# Mutations at the interface between a nanobody and the transferase Npt

The nanobody covers a surface of helices, strands and loops on Npt, a 4'-phosphopantetheinyl transferase from Corynebacterium, where acidic side chains lie beside hydrophobic patches. All structures and binding effects described here are predicted from computer-generated interfaces, not measured.

Target sequence: MILSSSRVTAVDRHGNDHPSLLSHLELPSGTSVVELHTDGTPDLERYEALHPRERHLVARAVASRRSDFGDARWCAHEALRRWGTEACDIPILRGDSGMPLFPDGVVGTLSHTEGIRGALVGDAVTWRSVGLDVEQAVPLPAGVFNAVTSPSERWALSRLVGDTGRERLLGTVLFSAKETVYKSWFPLAGRFLDFDEAEVALDMSRGDVGSAGSAGGAGQGYVGGSWRARLLTSPTPVDEIHGSWVVRGGYVATVCGVRA

Starting nanobody sequence: QGQLVESGGGLVQPGGSLRLSCADAGSIFYYYSMAWYRQAPGKERELVARIPRSGITDYADFVKGRFTISRDNAKSTLYLQMNSLKPEDTAMYYCARTLFAKNPRFTYWGQGTRVTVSA

Folding the sequences together gives this model.
Amino acid sequence: MILSSSRVTAVDRHGNDHPSLLSHLELPSGTSVVELHTDGTPDLERYEALHPRERHLVARAVASRRSDFGDARWCAHEALRRWGTEACDIPILRGDSGMPLFPDGVVGTLSHTEGIRGALVGDAVTWRSVGLDVEQAVPLPAGVFNAVTSPSERWALSRLVGDTGRERLLGTVLFSAKETVYKSWFPLAGRFLDFDEAEVALDMSRGDVGSAGSAGGAGQGYVGGSWRARLLTSPTPVDEIHGSWVVRGGYVATVCGVRA
Amino acid sequence: QGQLVESGGGLVQPGGSLRLSCADAGSIFYYYSMAWYRQAPGKERELVARIPRSGITDYADFVKGRFTISRDNAKSTLYLQMNSLKPEDTAMYYCARTLFAKNPRFTYWGQGTRVTVSA
């Protein structure tokens, strides 16, 4: 099944409309996206509504983990339901590496952080793989920033932010992009990808490019752009992965698709 | 920076269960991949389970299905639920924190907690 255009549904835990983060991304074409906004407290309602085989995957985890798992899986099932596929009730289990296993003919990806959960699904005829990552829009700690970025990435970030001093905030975007690369690359390669095995370049080309919103992330606008990752490992099923990023409302999101 | 402190080891009978915990005193736990390794007397240290930040877990073949790795980022704590324990699971169990799977420069180890499975 192929959507004519991508769609995003953004709701809170009561099903009420919520301002969207993911609608500000340039999404892989023909995808269905659901984002769920929460107040940060564990809530097991969506976990308990999952198929028993899905619940079993994290049955022994702490409540916060089961809540995150349930919310993310609910987003995936809802994205499938809104797509209109009969596969929307098939349990989404885990592969040998723990990656979510979407129904035949579907590619999909999940992510969550405090306050937001998201899922993106699409047609496996169009997309070999997809990736999504959401993060709190806070600067990377300096030690993490220095470890997960190359000198050339840091230089490029410094030029991109100019004199704003926001290198480590865009460091979170770059960190998120590398997570998204791994999520989309792993199903194709079947092996682990370290942070230094992808080199990422960002453009800042969308929204309020001179401002990433206020500190604490409650701004009315957004800033975003594209990103490109070069895979530095061999063999690799793809040499480059391209995506989109956004900073809005105290969150970072990154997304990619790898075309079939 | 922080120290990794394991707890929850002990003596248990075959078929028993233990839950290991690993507390990270540092503020950077969220960004790291976390893992449990074990080392039996006279053997090399081996991976038991890994849970990256992305949530895609990795289990050694010999423990899959019996053990469950989990993390609580708010408490900076890693867990290993071990069920259906066998005598061959007897080992020192180590918590590890890493940003890189292949580059040891950023891998930090706890001091370990002993698990003994015997009749």
């Amino acid at each position: 099944m192929i959507l004519s255009s991508s769609r995003v549904t953004a709701v809170d835990r009561h099903g009420n409309d919520h301002p969207s983060l993911l609608s500000h991304l340039e999404l892989p074409s023909g995808t269905s996206v659901v984002e769920l906004h929460t107040d940060g407290t564990p809530d097991l309602e969506r976990y308990e509504a999952l198929h028993p085989r899905e619940r079993h995957l994290v049955a022994r985890a702490v409540a916060s983990r089961r809540s995150d798992f349930g919310d993310a899986r609910w987003c995936a099932h809802e994205a499938l339901r809104r797509w209109g596929t009969e596969a929307c009730d098939i349990p989404i289990l885990r592969g040998d590496s723990g990656m979510p296993l979407f129904p035949d003919g579907v590619v999909g990806t999940l992510s969550h952080t405090e306050g937001i959960r998201g899922a993106l699904v699409g047609d496996a005829v169009t997309w070999r793989s997809v990736g999504l990552d959401v993060e709190q829009a806070v600067p990377l700690p300096a030690g993490v920033f220095n470890a997960v970025t190359s000198p050339s990435e840091r230089w490029a970030l410094s030029r991109l932010v100019g004199d704003t001093g926001r290198e480590r905030l865009l460091g979170t975007v770059l960190f998120s992009a590398k997570e998204t690369v791994y999520k989309s690359w792993f199903p194709l390669a079947g092996r682990f990808l370290d942070f230094d095995e992808a080199e990422v370049a960002l453009d800042m080309s969308r929204g309020d490019v001179g401002s990433a919103g206020s500190a604490g992330g409650a701004g009315q606008g957004y800033v975003g752009g594209s990103w490109r990752a070069r895979l530095l490992t061999s063999p690799t099923p793809v040499d480059e992965i391209h995506g989109s990023w956004v900073v809005r409302g105290g969150y970072v999101a990154t997304v990619c698709g790898v075309r079939a | 920076q922080g120290q990794l402190v394991e707890s929850g080891g002990g003596l248990v009978q075959p078929g028993g269960s233990l839950r290991l915990s690993c507390a990270d005193a540092g503020s950077i736990f969220y960004y790291y991949s976390m893992a449990w390794y074990r080392q039996a007397p006279g053997k090399e240290r081996e991976l038991v389970a890994r849970i990256p930040r992305s949530g895609i877990t990795d289990y050694a073949d010999f423990v899959k299905g019996r053990f469950t790795i989990s993390r609580d980022n708010a408490k900076s704590t890693l867990y290993l639920q071990m069920n259906s324990l066998k005598p061959e699971d007897t080992a020192m169990y180590y918590c590890a924190r890493t940003l890189f799977a292949k580059n040891p420069r950023f891998t930090y180890w706890g001091q370990g907690t002993r698990v003994t499975v015997s009749a």

Numbering is sequential along each chain. Initially, binder Ile28 and Tyr31 in CDR1 cover target Pro141 and Val144. Binder Arg53 in CDR2 faces an acidic cluster, and CDR3 runs alongside target Phe192 and Asp194. Mutations always refer to the binder, and the starting design is the first running best.

## Candidate 1: p.Arg53His + p.Phe100Tyr

In models of the complex, this variant binds more favorably than the running best. Binder Arg53 forms salt bridges with target Asp133, Glu135 and Glu179, whereas His53 hydrogen-bonds to Glu135 and still rests against target Phe175 and Glu179. Binder Tyr100 gives up contact with target Asp194 and Phe195 but gains a hydrogen bond to the target Ala147 backbone, presumably through its hydroxyl.

Nearby, the binder Ser54 backbone bonds to target Glu179, while binder Arg50 and Ile56 reach target Phe192 and Tyr182, respectively. The smaller histidine may let CDR2 settle closer, although neither mutation is isolated. Both are carried forward.

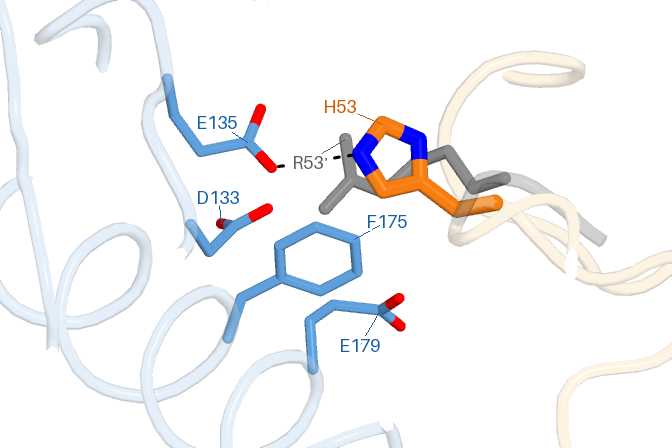
The p.Arg53His site, with the old side chain gray, the new one orange, and target Asp133, Glu135, Phe175 and Glu179 blue. Only one of the repeated predictions is pictured each time, with dashes for its possible hydrogen bonds; the text follows the consensus of the predictions, so the two can differ.

## Candidate 2: p.Ile28Phe + p.Tyr31Asp

In this variant, the predicted interaction with the target is greatly weakened. Binder Ile28 and Tyr31 together cover target Leu140, Pro141, Val144 and Phe175, and the variant cannot be placed reliably. A carboxylate probably suits this nonpolar patch poorly, though the bulkier Phe28 may also contribute. Neither mutation is kept.

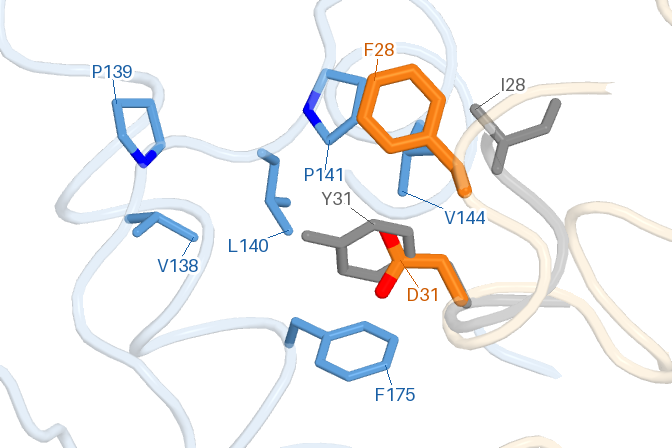
Mutations p.Ile28Phe + p.Tyr31Asp, overlaid on the earlier pose beside target Leu140, Pro141, Val144 and Phe175.

## Candidate 3: p.Ala101Tyr

For p.Ala101Tyr, the computed result is approximate parity with the running best. Binder Ala101 touches target Phe192 and bonds through its backbone to target Asp194. Tyr101 instead meets target Pro141 and Val144 in a different binding pose, so the tie does not show that tyrosine fits the original site. Alanine stays.

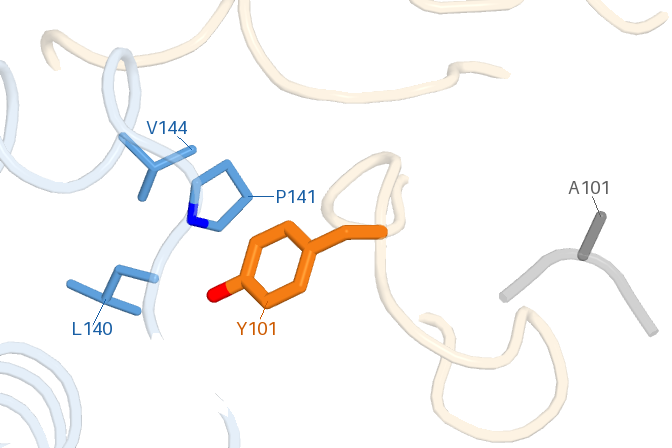
The p.Ala101Tyr site beside target Leu140, Pro141 and Val144, with the old binder overlaid on the new pose.

## Candidate 4: p.Ser54Phe

The modelled p.Ser54Phe variant binds about as favorably as the running best. Binder Phe54 loses the backbone hydrogen bond to target Glu179 and lies against target Glu179, Tyr182 and Lys183, while binder Ile56 loses contact with the latter two. The ring appears to take over packing that its neighbor already supplies. Serine is retained.

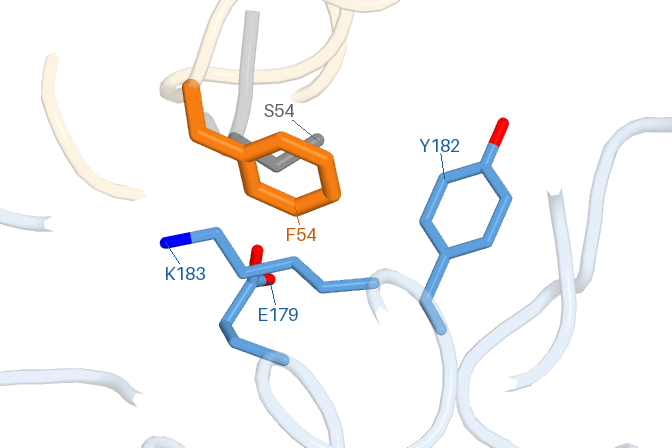
The p.Ser54Phe site with target Glu179, Tyr182 and Lys183.

## Candidate 5: p.Arg50Phe + p.His53Val

With these mutations, the interaction is predicted to be much weaker, and no dependable pose emerges. Valine cannot reproduce the side-chain hydrogen bond from binder His53 to target Glu135, which may explain the loss. Replacing binder Arg50, which lies against target Phe192, could also matter. The pair is discarded.

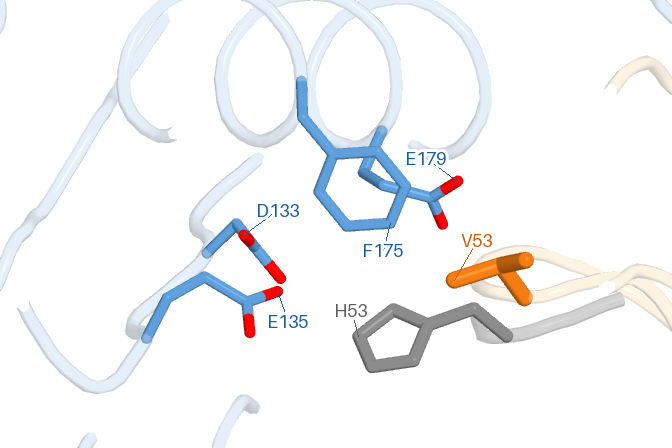
Mutation p.His53Val, overlaid on the earlier pose near target Asp133, Glu135, Phe175 and Glu179.

## Candidate 6: p.Tyr31Met

Computed binding for p.Tyr31Met shows a large loss relative to the running best, and the binder's placement is uncertain. Methionine is hydrophobic, but its flexible chain probably cannot replace the flat ring of binder Tyr31 against target Leu140, Pro141, Val144 and Phe175. Tyrosine stays.

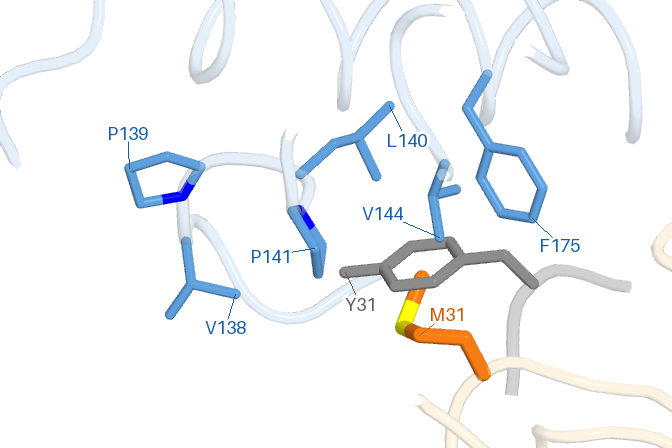
The p.Tyr31Met site with target Leu140, Pro141, Val144 and Phe175.

## Candidate 7: p.Leu99Ile

In the modelled complex, p.Leu99Ile binds about as well as the running best. Both isomers at this CDR3 position contact target Ala147, Val148 and Phe195, suggesting that the patch tolerates a change in branching. Binder Ala101 loses its contact with target Phe192. Leucine is retained.

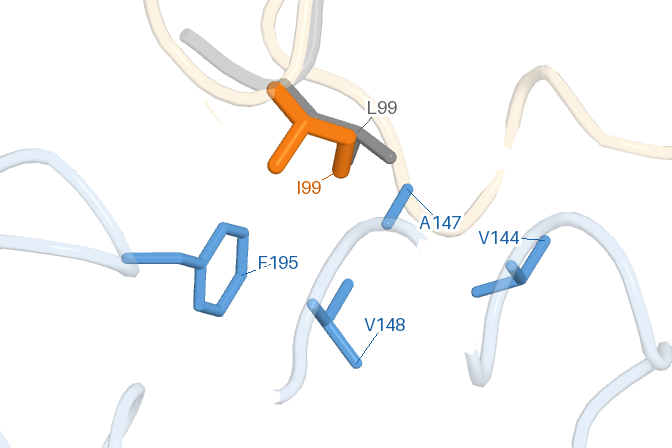
The p.Leu99Ile site with target Val144, Ala147, Val148 and Phe195.

## Candidate 8: p.Tyr31Phe

In the p.Tyr31Phe variant, the predicted interaction is sharply weakened, with no trustworthy pose. Phenylalanine keeps the ring that covers target Pro141 and Phe175 and lacks only the hydroxyl. Binder Tyr31 shows packing but no hydrogen bond, so its contacts do not explain this sensitivity. The mutation is dropped.

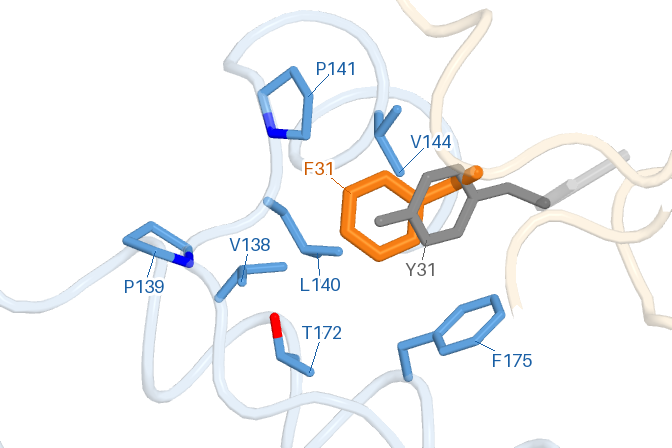
The p.Tyr31Phe site with target Leu140, Pro141, Val144, Thr172 and Phe175.

## Candidate 9: p.Pro52Glu + p.Tyr100Asp

For this pair, the result is a large predicted loss of binding. In the running best, binder Pro52 rests on target Phe192, and binder Tyr100 contacts target Ala147 and Asp196. The variant has no reliable pose, but lost ring packing and repulsion near target Asp194 and Asp196 are plausible causes. Neither mutation is kept.

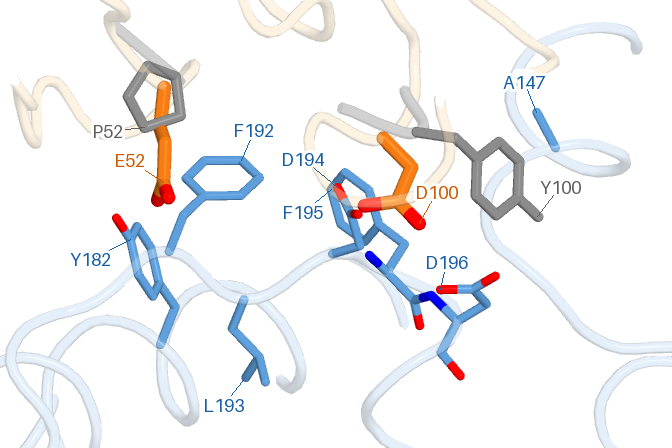
Mutations p.Pro52Glu + p.Tyr100Asp, overlaid on the earlier pose near target Ala147, Tyr182, Phe192, Asp194 and Asp196.

## Candidate 10: p.Ser33Lys + p.Tyr59Phe

In the models, this variant binds far less favorably than the running best and finds no convincing placement. Binder Ser33 only grazes target Phe192, as binder Tyr59 does target Asp96, so the old contacts explain little. A long lysine might crowd the interface. Both mutations are discarded.

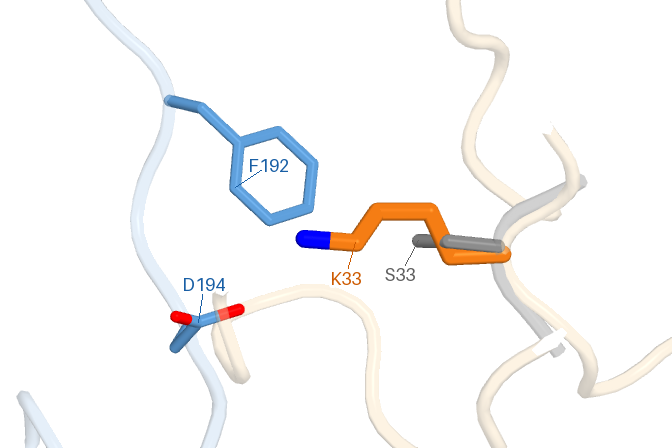
Mutation p.Ser33Lys, overlaid on the earlier pose beside target Phe192 and Asp194.

## Candidate 11: p.His53Ile + p.Thr57Tyr

Here the interaction is predicted to weaken greatly, leaving the pose unresolved. Like valine, isoleucine at binder position 53 offers no side-chain hydrogen bond to target Glu135. A bulky tyrosine might also disturb the backbone pairing between binder Thr57 and target Ser97. The effects cannot be separated, and neither mutation is kept.

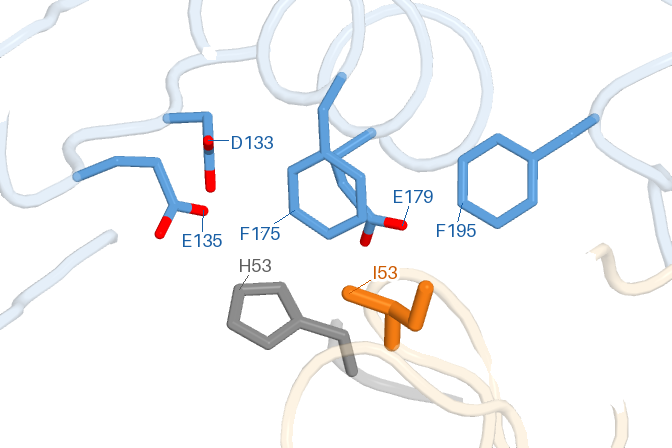
Mutation p.His53Ile, overlaid on the earlier pose near target Asp133, Glu135, Phe175 and Glu179.

## Candidate 12: p.Tyr31Phe + p.Ile56Val

Computed binding for this combination falls far below that of the running best, with no reliable geometry. Binder Ile56 normally nestles against target Met99, Tyr182, Lys183 and Phe186. Because p.Tyr31Phe already causes a large predicted loss alone, this pair reveals little about valine. The running best is unchanged.

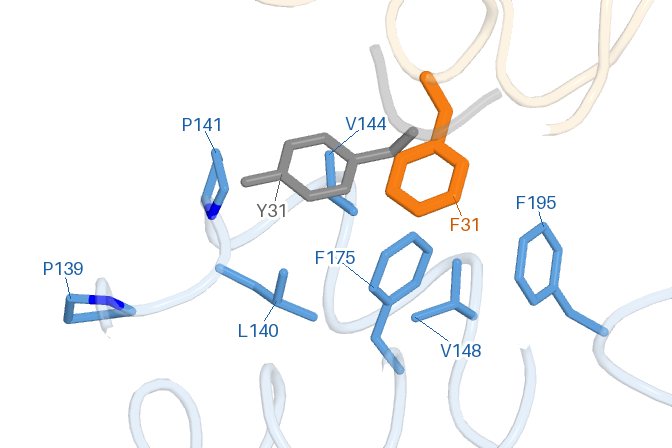
The p.Tyr31Phe site with target Leu140, Pro141, Val144, Val148 and Phe175.

## Candidate 13: p.Ile56Val

Modelled alone, p.Ile56Val binds far less favorably than the running best and cannot be positioned with confidence. Valine is just one carbon smaller, which suggests that binder Ile56 needs its full reach to fill the largely hydrophobic site around target Met99 and Phe186. Isoleucine stays.

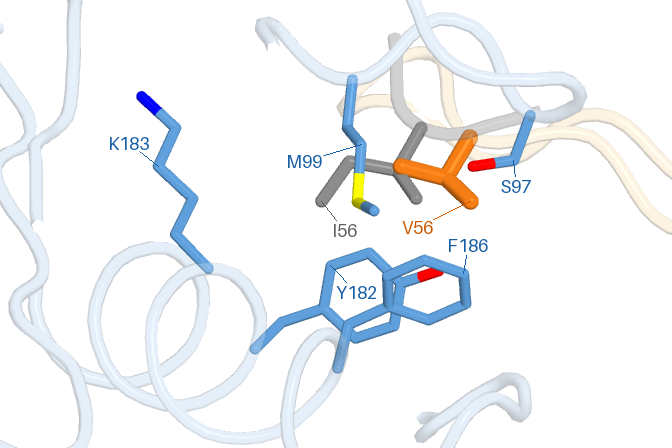
The p.Ile56Val site with target Met99, Tyr182, Lys183 and Phe186.

## Candidate 14: p.Arg50Gly + p.Leu99Phe

In this variant, the expected interaction is much weaker and the pose is uncertain. Glycine removes the binder side chain lying against target Phe192 and may loosen CDR2. Phenylalanine may be too large for the space beside target Val148 and Phe195 that accepts leucine or isoleucine. Either could be responsible, and both are dropped.

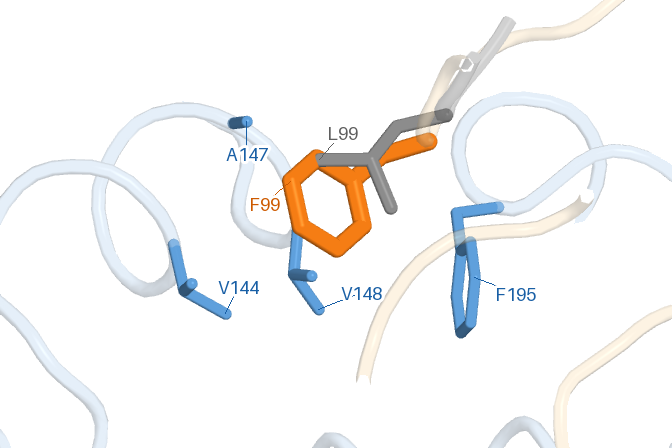
Mutation p.Leu99Phe, overlaid on the earlier pose near target Val144, Ala147, Val148 and Phe195.

## Candidate 15: p.Gly55Glu + p.Thr57Ile

For this pair, the predicted result is a large gain over the running best. Binder Ile57 preserves the backbone pairing with target Ser97. It loses threonine's side-chain hydrogen bond but adds packing and a bond from its own backbone to that serine. Binder Glu55, like the glycine before it, only brushes Ser97.

The contacts suggest a snugger fit at position 57, although replacing glycine could also stiffen the loop. Neither can be credited alone, and both are carried forward.

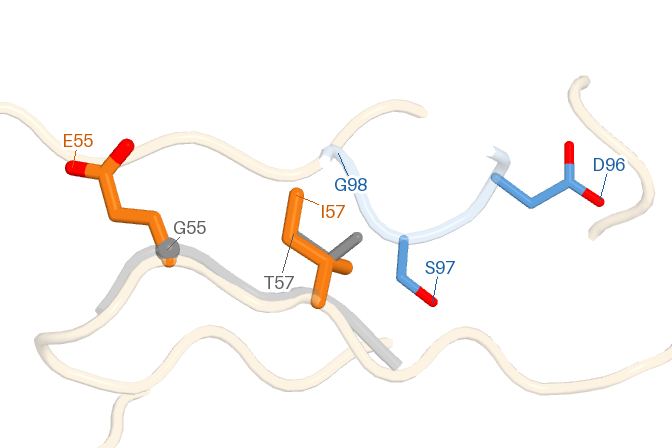
Mutations p.Gly55Glu + p.Thr57Ile with target Asp96, Ser97 and Gly98.

## Candidate 16: p.Pro52Phe

In models of the complex, p.Pro52Phe binds more favorably than the running best. Binder Phe52 keeps proline's contact with target Phe192 and also reaches target Tyr182, while binder Glu55 now forms a salt bridge with target Arg65.

In exchange, binder Arg50 leaves target Phe192, binder Ile56 leaves target Lys183, and binder Ile57 loses its added hydrogen bond to target Ser97. Aromatic packing and the new charge pair apparently outweigh these losses. The mutation is kept.

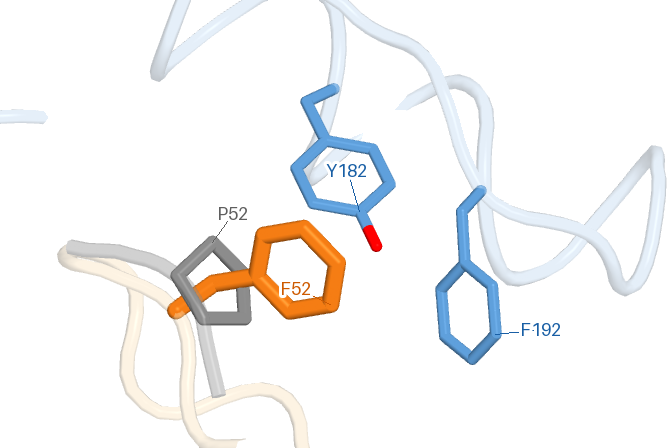
The p.Pro52Phe site with target Tyr182 and Phe192.

## The resulting design

The overall best carries p.Pro52Phe + p.Arg53His + p.Gly55Glu + p.Thr57Ile + p.Phe100Tyr. It is predicted to bind far more favorably than the starting design, and its interface is modelled with confidence.

Final sequence: QGQLVESGGGLVQPGGSLRLSCADAGSIFYYYSMAWYRQAPGKERELVARIFHSEIIDYADFVKGRFTISRDNAKSTLYLQMNSLKPEDTAMYYCARTLYAKNPRFTYWGQGTRVTVSA

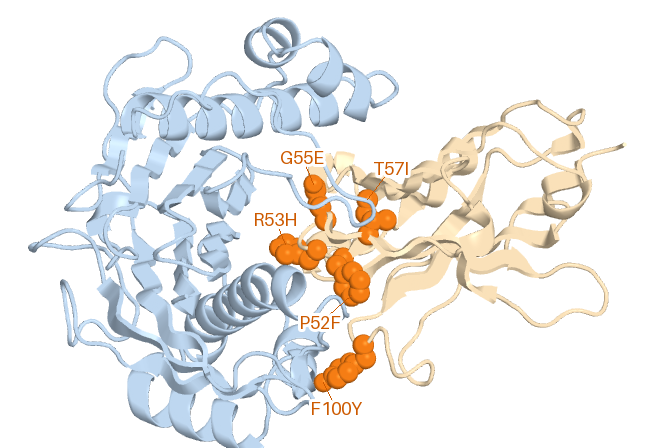
The whole final complex, with the target pale blue, the binder pale orange and side chains that differ from the start as orange spheres.

## What Npt wants from a binder

The predictions favor closely fitted nonpolar packing, supported by polar contacts. The clearest requirements are binder Tyr31 on the patch around target Pro141 and Phe175, and binder Ile56 beside target Met99 and Phe186. Phenylalanine is preferred to proline at binder position 52, against target Tyr182 and Phe192, and either leucine or isoleucine serves at binder position 99.

With support only from paired mutations, the models also favor binder His53 bonding to target Glu135, binder Tyr100 bonding to the target Ala147 backbone, binder Glu55 near target Arg65, and binder Ile57 pairing its backbone with target Ser97.

The predictions argue against even conservative changes such as phenylalanine at binder position 31 or valine at 56. Less certainly, they disfavor aliphatic residues at binder position 53, acidic residues at 52 and 100, and extra bulk such as lysine at 33, tyrosine at 57 or phenylalanine at 99.